# Mutating a helical minibinder against a STAS/SEC14 domain

The starting design is a 64-residue minibinder that lays two helices against its target, a STAS/SEC14 domain-containing protein from Sandaracinus amylolyticus.

Target sequence: MPMESTVYGQDEHLLYARIGPVVVAQVLPDHTDASFEIYLSALERELGARREDERVAVLFYVPGGGTWDAGRRKRVNDVLARYVVKRRRTTSVWVLCTPSAATRGVATALFWVVPPPYEYRIRADLGAGLEDVREKHPDFSPSAFSSELARITRRR

Starting design: MKKKKKEKFRLLQALLKIFKKIFPDDDDADFALFLFDMTILELEVAEEEEDDDDDDDDRRRRRR

The binder's first helix rests on a target ridge running from V106 to V114. Its second helix sets F31, F34, L35 and M38 against a hydrophobic surface that includes the target's V62, W68, L96 and F111. Binder residues D37, E42 and E49 form salt bridges with the target's R73, R87 and R88, respectively.

All structures and outcomes here are model predictions, not experimental results. Each trial mutates the best design so far, called the reference, and is compared with it.

## Trial 1: F9L + E42M + A46Y

Binder E42 pairs with the target's R87 and touches P117, while F9 and A46 make no steady contact. The predicted effect is positive, and the variant becomes the reference.

M42 trades the salt bridge for packing on the target's F111 and P116. Y46 reaches target V84, R88 and P117 and hydrogen-bonds to the V84 backbone. L9 stays out of contact. Covering this largely nonpolar patch probably helps, though no mutation is tested alone.

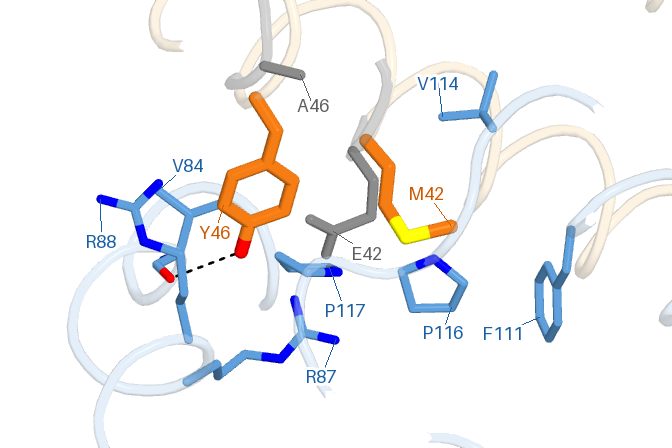
E42M and A46Y near target V84, R87, R88, F111 and P117, with old side chains gray, new ones orange and target residues blue. Dashes in these pictures mark polar contacts in a single prediction; the description keeps to bonds found in a majority of the models.

## Trial 2: L11M + L15I + V45I

Binder L11, L15 and V45 rest on the target's V113, A109 and V84, respectively. The combination is predicted to be neutral, so the reference stays.

M11 adds target W112 and I15 adds L110, while I45 leaves V84 and only grazes R88. These conservative swaps seem to redistribute packing without improving it.

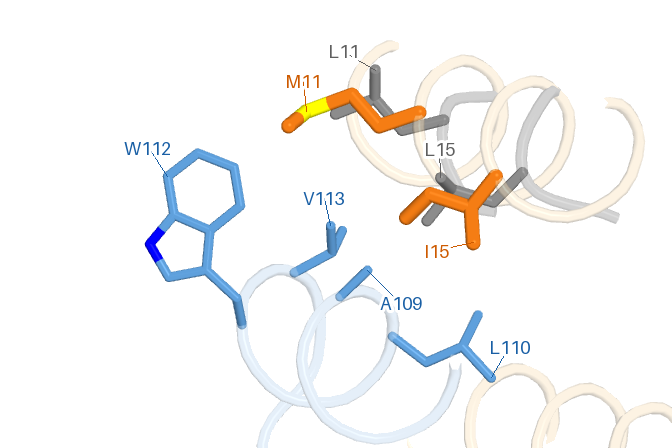
L15I and L11M beside target A109, L110, W112 and V113.

## Trial 3: F19I + D27E

Binder F19 lies on the target's V106 and L110, and D27, in the loop, touches target G65. The variant ranks better and is carried forward.

I19 keeps only V106, and E27 just brushes target G66. The contacts do not explain the gain.

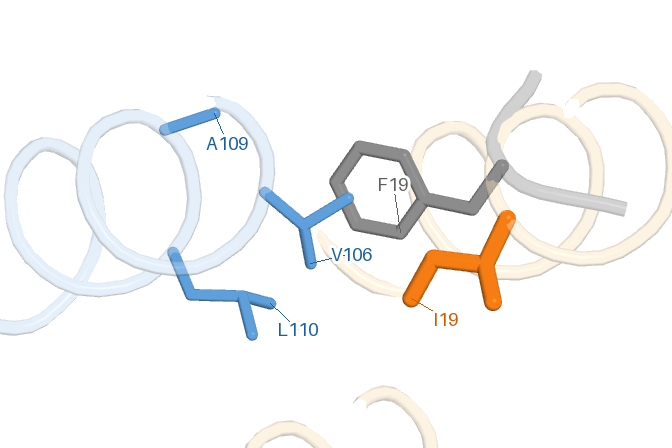
F19I next to target V106, A109 and L110.

## Trial 4: F23M + D28M + L41Q

Binder F23 touches the target's A102, D28 now has no steady partner, and L41 lies against target N77, L80 and A81. Together the mutations are predicted to strengthen binding, making this the new reference.

M23 keeps A102, while M28 settles against target G64, G65, S100 and T103. Q41 loses L80 but hydrogen-bonds to the N77 backbone. A flexible, nonpolar methionine plausibly fits the glycine-rich loop better than a charged aspartate, although the credit cannot be divided.

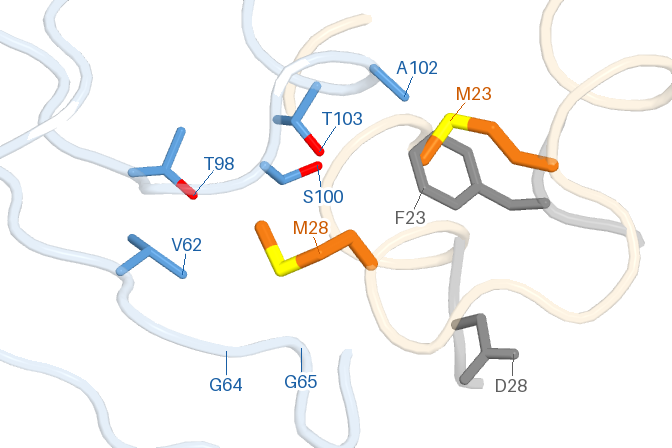
D28M and F23M near target G64, G65, S100, A102 and T103.

## Trial 5: M23F + E27Q + L35R

Binder M23 touches the target's A102, E27 skims target G64 to G66, and L35 sits on target L96 and A107. This set is predicted to be strongly deleterious and is dropped.

The model finds no reliable binding arrangement. L35R is the likeliest cause, since it puts a long, charged side chain into a hydrophobic site.

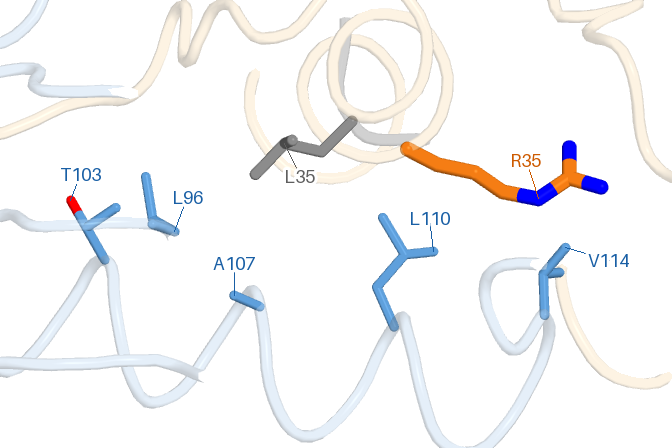
L35R among target L96, T103, A107 and L110.

## Trial 6: E27V + A32D + V45I

Binder E27 skims the target's glycine-rich loop, A32 lightly touches target V106 and L110, and V45 rests on target V84. The variant ranks far worse, leaving the reference in place.

No dependable pose emerges. V45I has already appeared in a neutral trial, so suspicion falls more on A32D, which brings a charge up to nonpolar side chains.

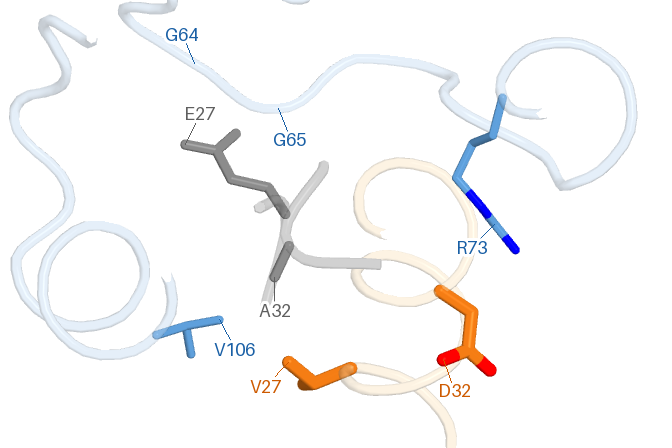
E27V and A32D, laid onto the earlier design's pose, near target G64, G65, R73 and V106.

## Trial 7: I19M + E27Q + F31W

Binder I19 touches the target's V106, E27 grazes the glycine-rich loop, and F31 nestles among target F60, V62, W68, L96 and T103. The predicted effect is strongly negative, and the mutations are discarded.

M19 keeps V106, and Q27 makes a backbone hydrogen bond with target G66. W31 bonds to the target's G64 and G65 backbone and reaches its V27, but leaves L96 and T103. Tryptophan may be too large to sit where phenylalanine does, and new hydrogen bonds need not compensate.

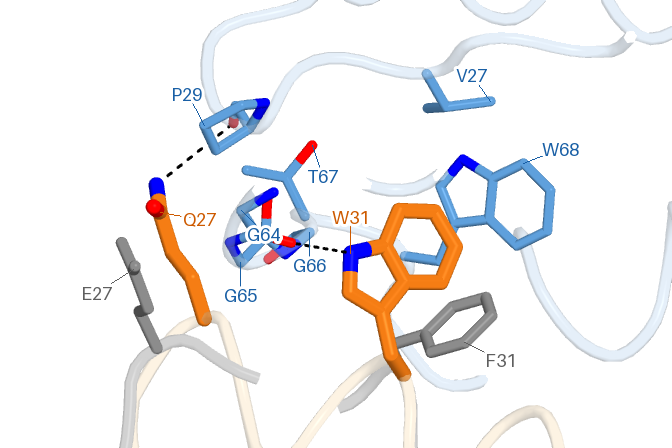
F31W and E27Q beside target V27, G64, G65, G66 and W68.

## Trial 8: K8P + M42I + L43W

Binder K8 touches the target's V113, M42 lies on target F111 and P116, and L43 meets target V114. These changes are predicted to weaken binding greatly and are not kept.

The binder can no longer be placed with confidence. Proline may disrupt the first helix, and the branched isoleucine or bulky tryptophan may fit poorly.

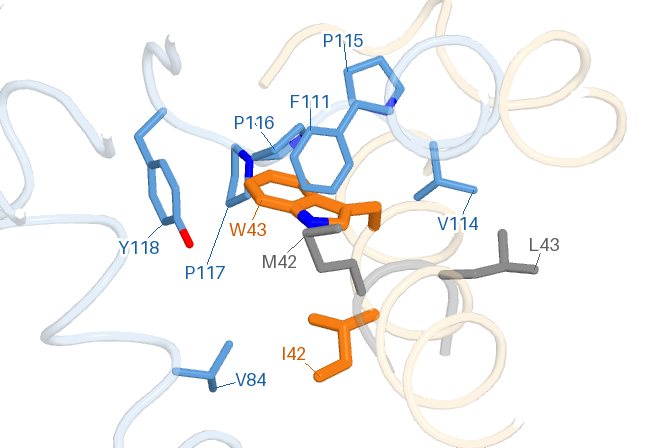
M42I and L43W, laid onto the earlier design's pose, near target F111, V114, P116 and P117.

## Trial 9: K8E + I19V + L35M + D37L

Binder K8 and I19 touch the target's V113 and V106, L35 sits on target L96 and A107, and D37 pairs with target R73. The result ranks far worse, so the reference stands.

The predicted pose is unreliable. Leucine at 37 cannot form the salt bridge, and methionine may fill the leucine's site less snugly, but the cause remains open.

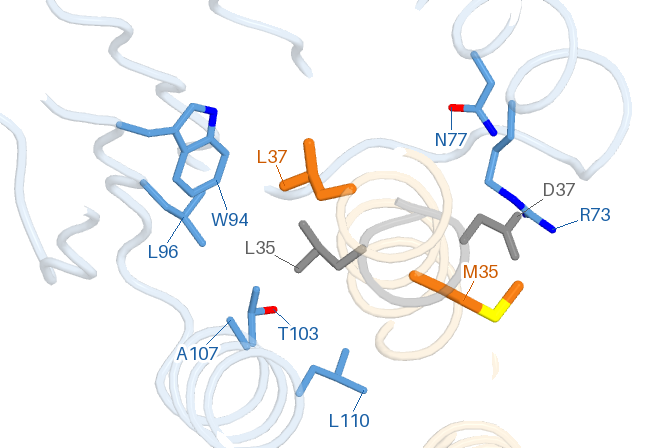
L35M and D37L with target R73, N77, L96 and A107.

## Trial 10: E27I + A32G + Y46W

Binder E27 and A32 lightly touch the target's glycine-rich loop and ridge, respectively. Y46 covers target V84, R88 and P117 and bonds to the V84 backbone. The set is predicted to be very harmful and is rejected.

I27 meets target P29 and G65, and G32 remains in slight contact. W46 keeps R88 and P117 but loses V84 and the hydrogen bond. That loss may matter, as may glycine's tendency to loosen a helix.

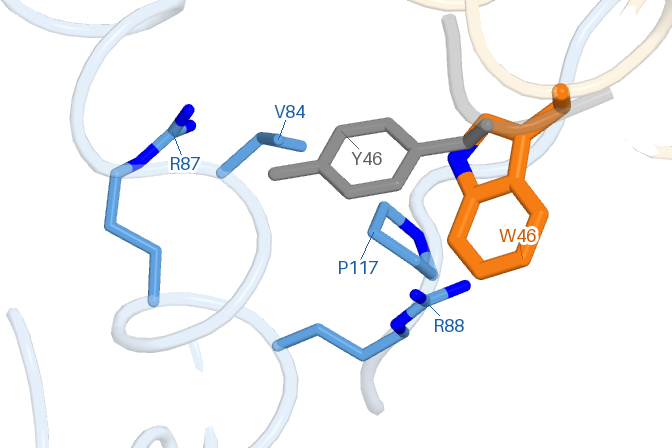
Y46W near target V84, R87, R88 and P117.

## Trial 11: L12Q + L35N + E49P

Binder L12 rests on the target's V113, L35 sits on target L96 and A107, and E49 pairs with target R88. The predicted effect is sharply negative, and nothing carries forward.

No trustworthy pose is found. Two nonpolar contacts turn polar, while proline removes a charge and probably distorts the helix. Any of these could be responsible.

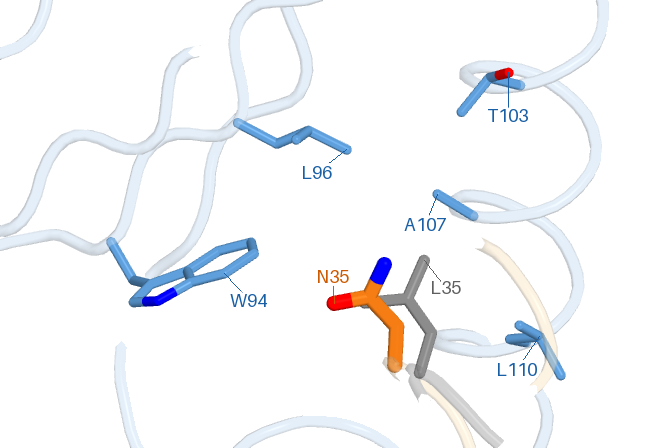
L35N among target W94, L96, A107 and L110.

## Trial 12: M28S + T39L + M42W + Y46D

Binder M28 lies along the target's G64, G65, S100 and T103, and T39 touches target L110 and V114. M42 and Y46 cover the patch around target P116 and P117. The variant ranks much worse and is set aside.

L39 meets target L110 and F111, and W42 spreads from target V84 to Y118. However, S28 and D46 have no steady partners. Losing both anchors probably outweighs the added packing.

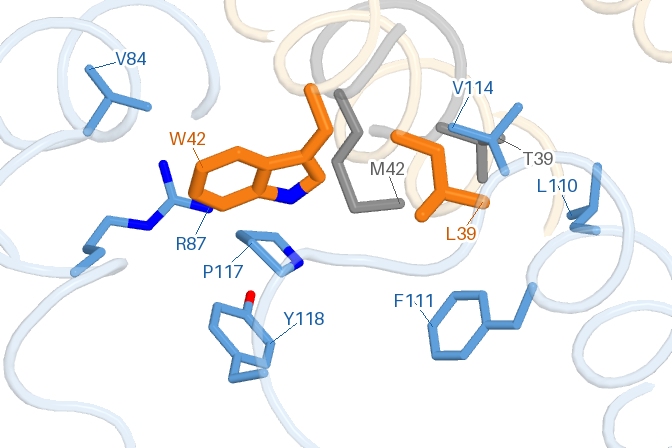
M42W and T39L beside target V84, R87, L110, F111, P117 and Y118.

## Trial 13: D37E + D56S

Binder D37 forms a salt bridge with the target's R73, and D56 has no steady contact. The pair is predicted to be harmless but brings no gain, so the reference is unchanged.

E37 keeps the bridge and also packs against R73, while S56 stays out of contact. Either acid appears able to reach this flexible arginine.

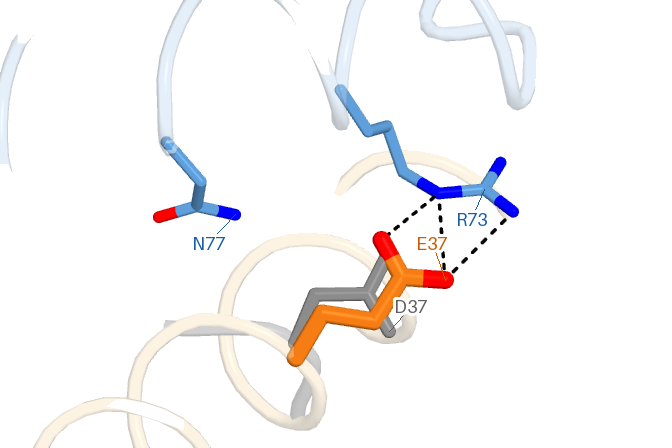
D37E facing target R73 and N77.

## Trial 14: D30S + F36Y + D37T + Y46E

Binder D30 touches the target's W68, F36 touches target L110, D37 pairs with target R73, and Y46 bonds to the target's V84 backbone. The combination is predicted to be highly deleterious and is dropped.

S30 gains hydrogen bonds to the target's G66 and W68 backbone, and Y36 keeps L110. T37 touches target N77 in place of R73, and E46 makes no steady contact. The missing salt bridge and tyrosine are the likely costs.

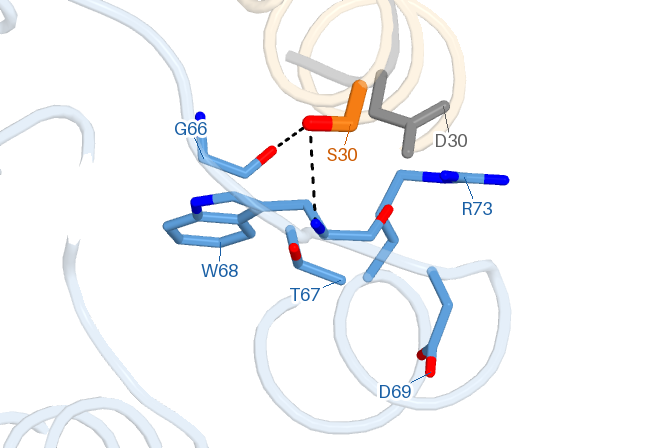
D30S near target G66, T67, W68 and R73.

## Trial 15: D37E + R61H

Binder D37 pairs with the target's R73, while binder R61 has no steady partner. The variant ranks about the same and is not adopted.

E37 again holds R73, and H61 makes no lasting contact. This supports the idea that charge matters more than length at position 37.

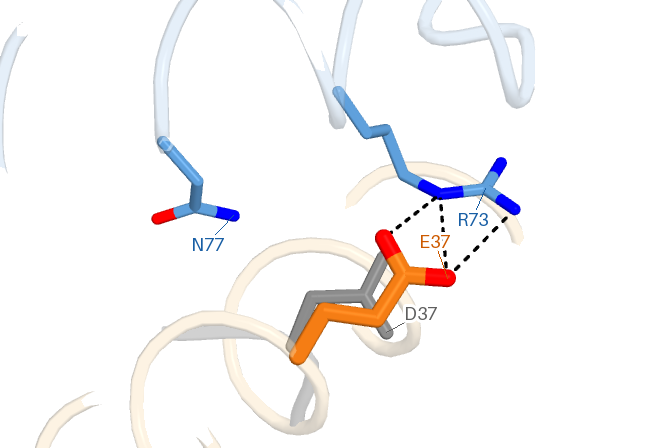
D37E alongside target R73 and N77.

## Trial 16: E27L + L33Y + D37E + Y46H

Binder E27 skims the target's glycine-rich loop, L33 and D37 engage target R73, and Y46 covers target V84, R88 and P117. The mutations are predicted to weaken binding, so the reference remains.

L27 touches target P29 and G65, and both Y33 and E37 keep R73. H46 has no steady contact. Since D37E is tolerated elsewhere, the lost tyrosine is a plausible explanation.

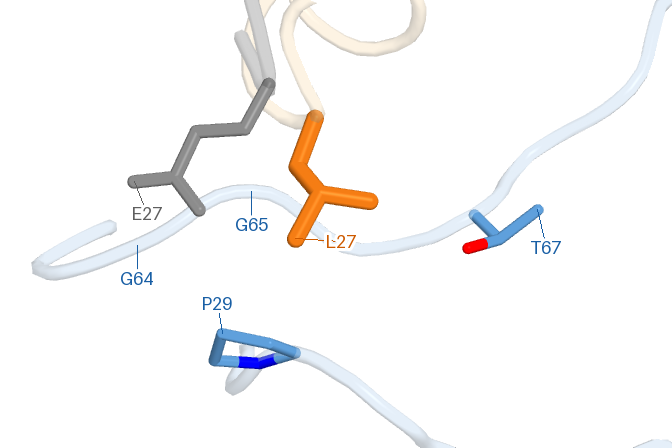
E27L beside target P29, G64, G65 and T67.

## Trial 17: E27D + D37E + T39S + V45I

Binder E27 grazes the target's glycine-rich loop, D37 pairs with target R73, T39 touches target L110 and V114, and V45 rests on target V84. The set is predicted to be beneficial and becomes the reference.

D27, the starting residue, still only skims the loop. E37 keeps R73, I45 keeps V84, and S39 just brushes target L110, F111 and V114. Binder M42 shifts from F111 toward target V84 and P117. The smaller serine may let the helix settle differently, but the contacts offer no clear explanation.

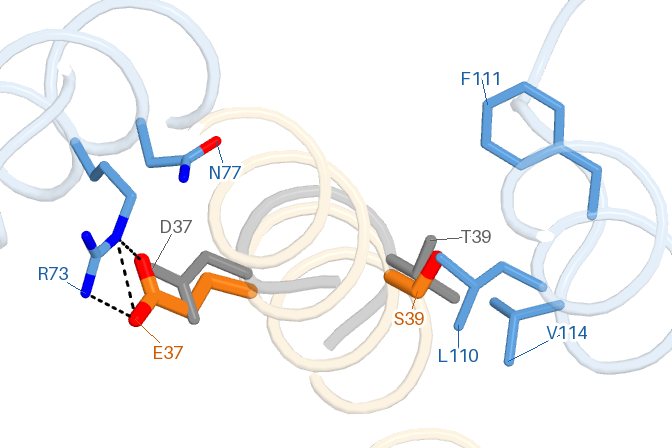
T39S and D37E with target R73, N77, L110, F111 and V114.

## Trial 18: L11M + D51E

Binder L11 touches the target's V113, and D51 has no steady contact. The predicted effect is negligible, so the reference holds.

M11 adds target W112, as in trial 2, and E51 remains unengaged. Extra packing at this edge seems to be worth little.

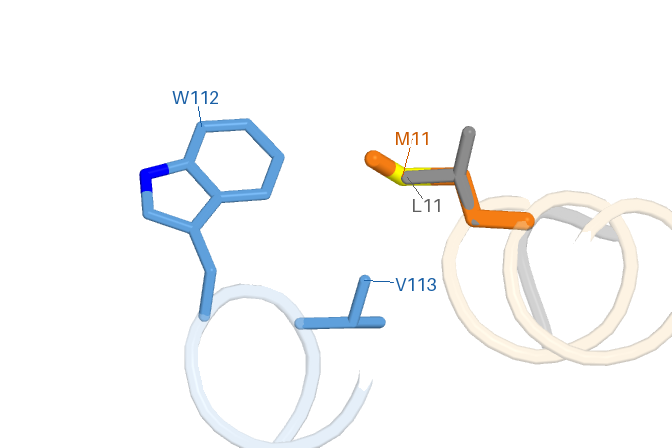
L11M next to target W112 and V113.

## Trial 19: L15I + A32H + E37I + E49I

Binder L15 lies on the target's A109 and L110, A32 grazes the same ridge, and E37 and E49 pair with target R73 and R88. The variant ranks far worse and is discarded.

Its placement is uncertain. L15I has appeared in a neutral trial, so the likelier causes are removing both acids and crowding position 32 with histidine.

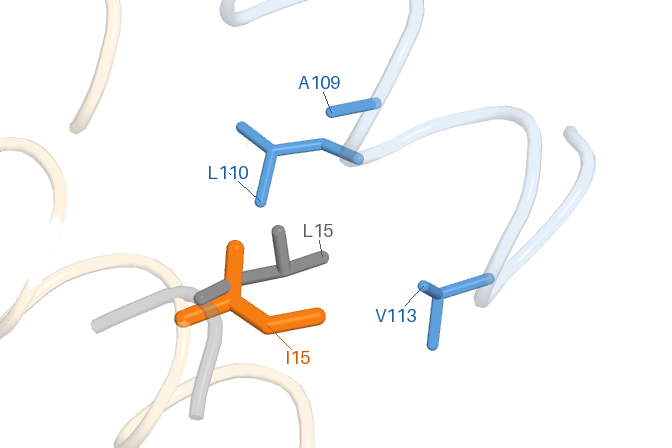
L15I beside target A109, L110 and V113.

## The final design

The best design comes from trial 17. It ranks far better than the start and has a confidently predicted interface. It carries F9L + F19I + F23M + D28M + D37E + T39S + L41Q + E42M + V45I + A46Y.

Final sequence: MKKKKKEKLRLLQALLKIIKKIMPDDDMADFALFLFEMSIQMLEIYEEEEDDDDDDDDRRRRRR

Here, binder Y46 packs on the target's V114 and hydrogen-bonds to the backbone of P115 and P116 instead of V84. Binder D30 joins E37 in pairing with target R73.

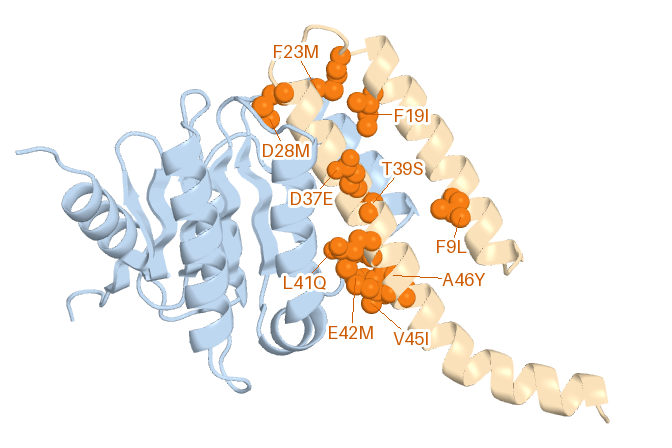
The final complex, with the target pale blue, the binder pale orange and side chains that differ from the start as orange spheres.

## What this target wants from a binder

The predictions favor a hydrophobic center with acids at its edges, though most evidence comes from combined mutations. Binder F31, F34, L35 and M38 carry the center, while L11, L12, L15 and I19 line the target's ridge. Methionine suits position 28, by the target's glycine-rich loop, and position 42, near its prolines. Tyrosine is favored at 46, where it offers both packing and a backbone hydrogen bond, and glutamine provides a similar bond at 41. Either acid at 37 can meet the target's R73, and glutamate at 49 meets its R88.

The predictions argue against replacing binder L35, A32 or Y46, enlarging F31, removing the acids at 37 and 49, or putting proline into the helices. Every variant with one of these changes ranks worse, even when it gains contacts elsewhere.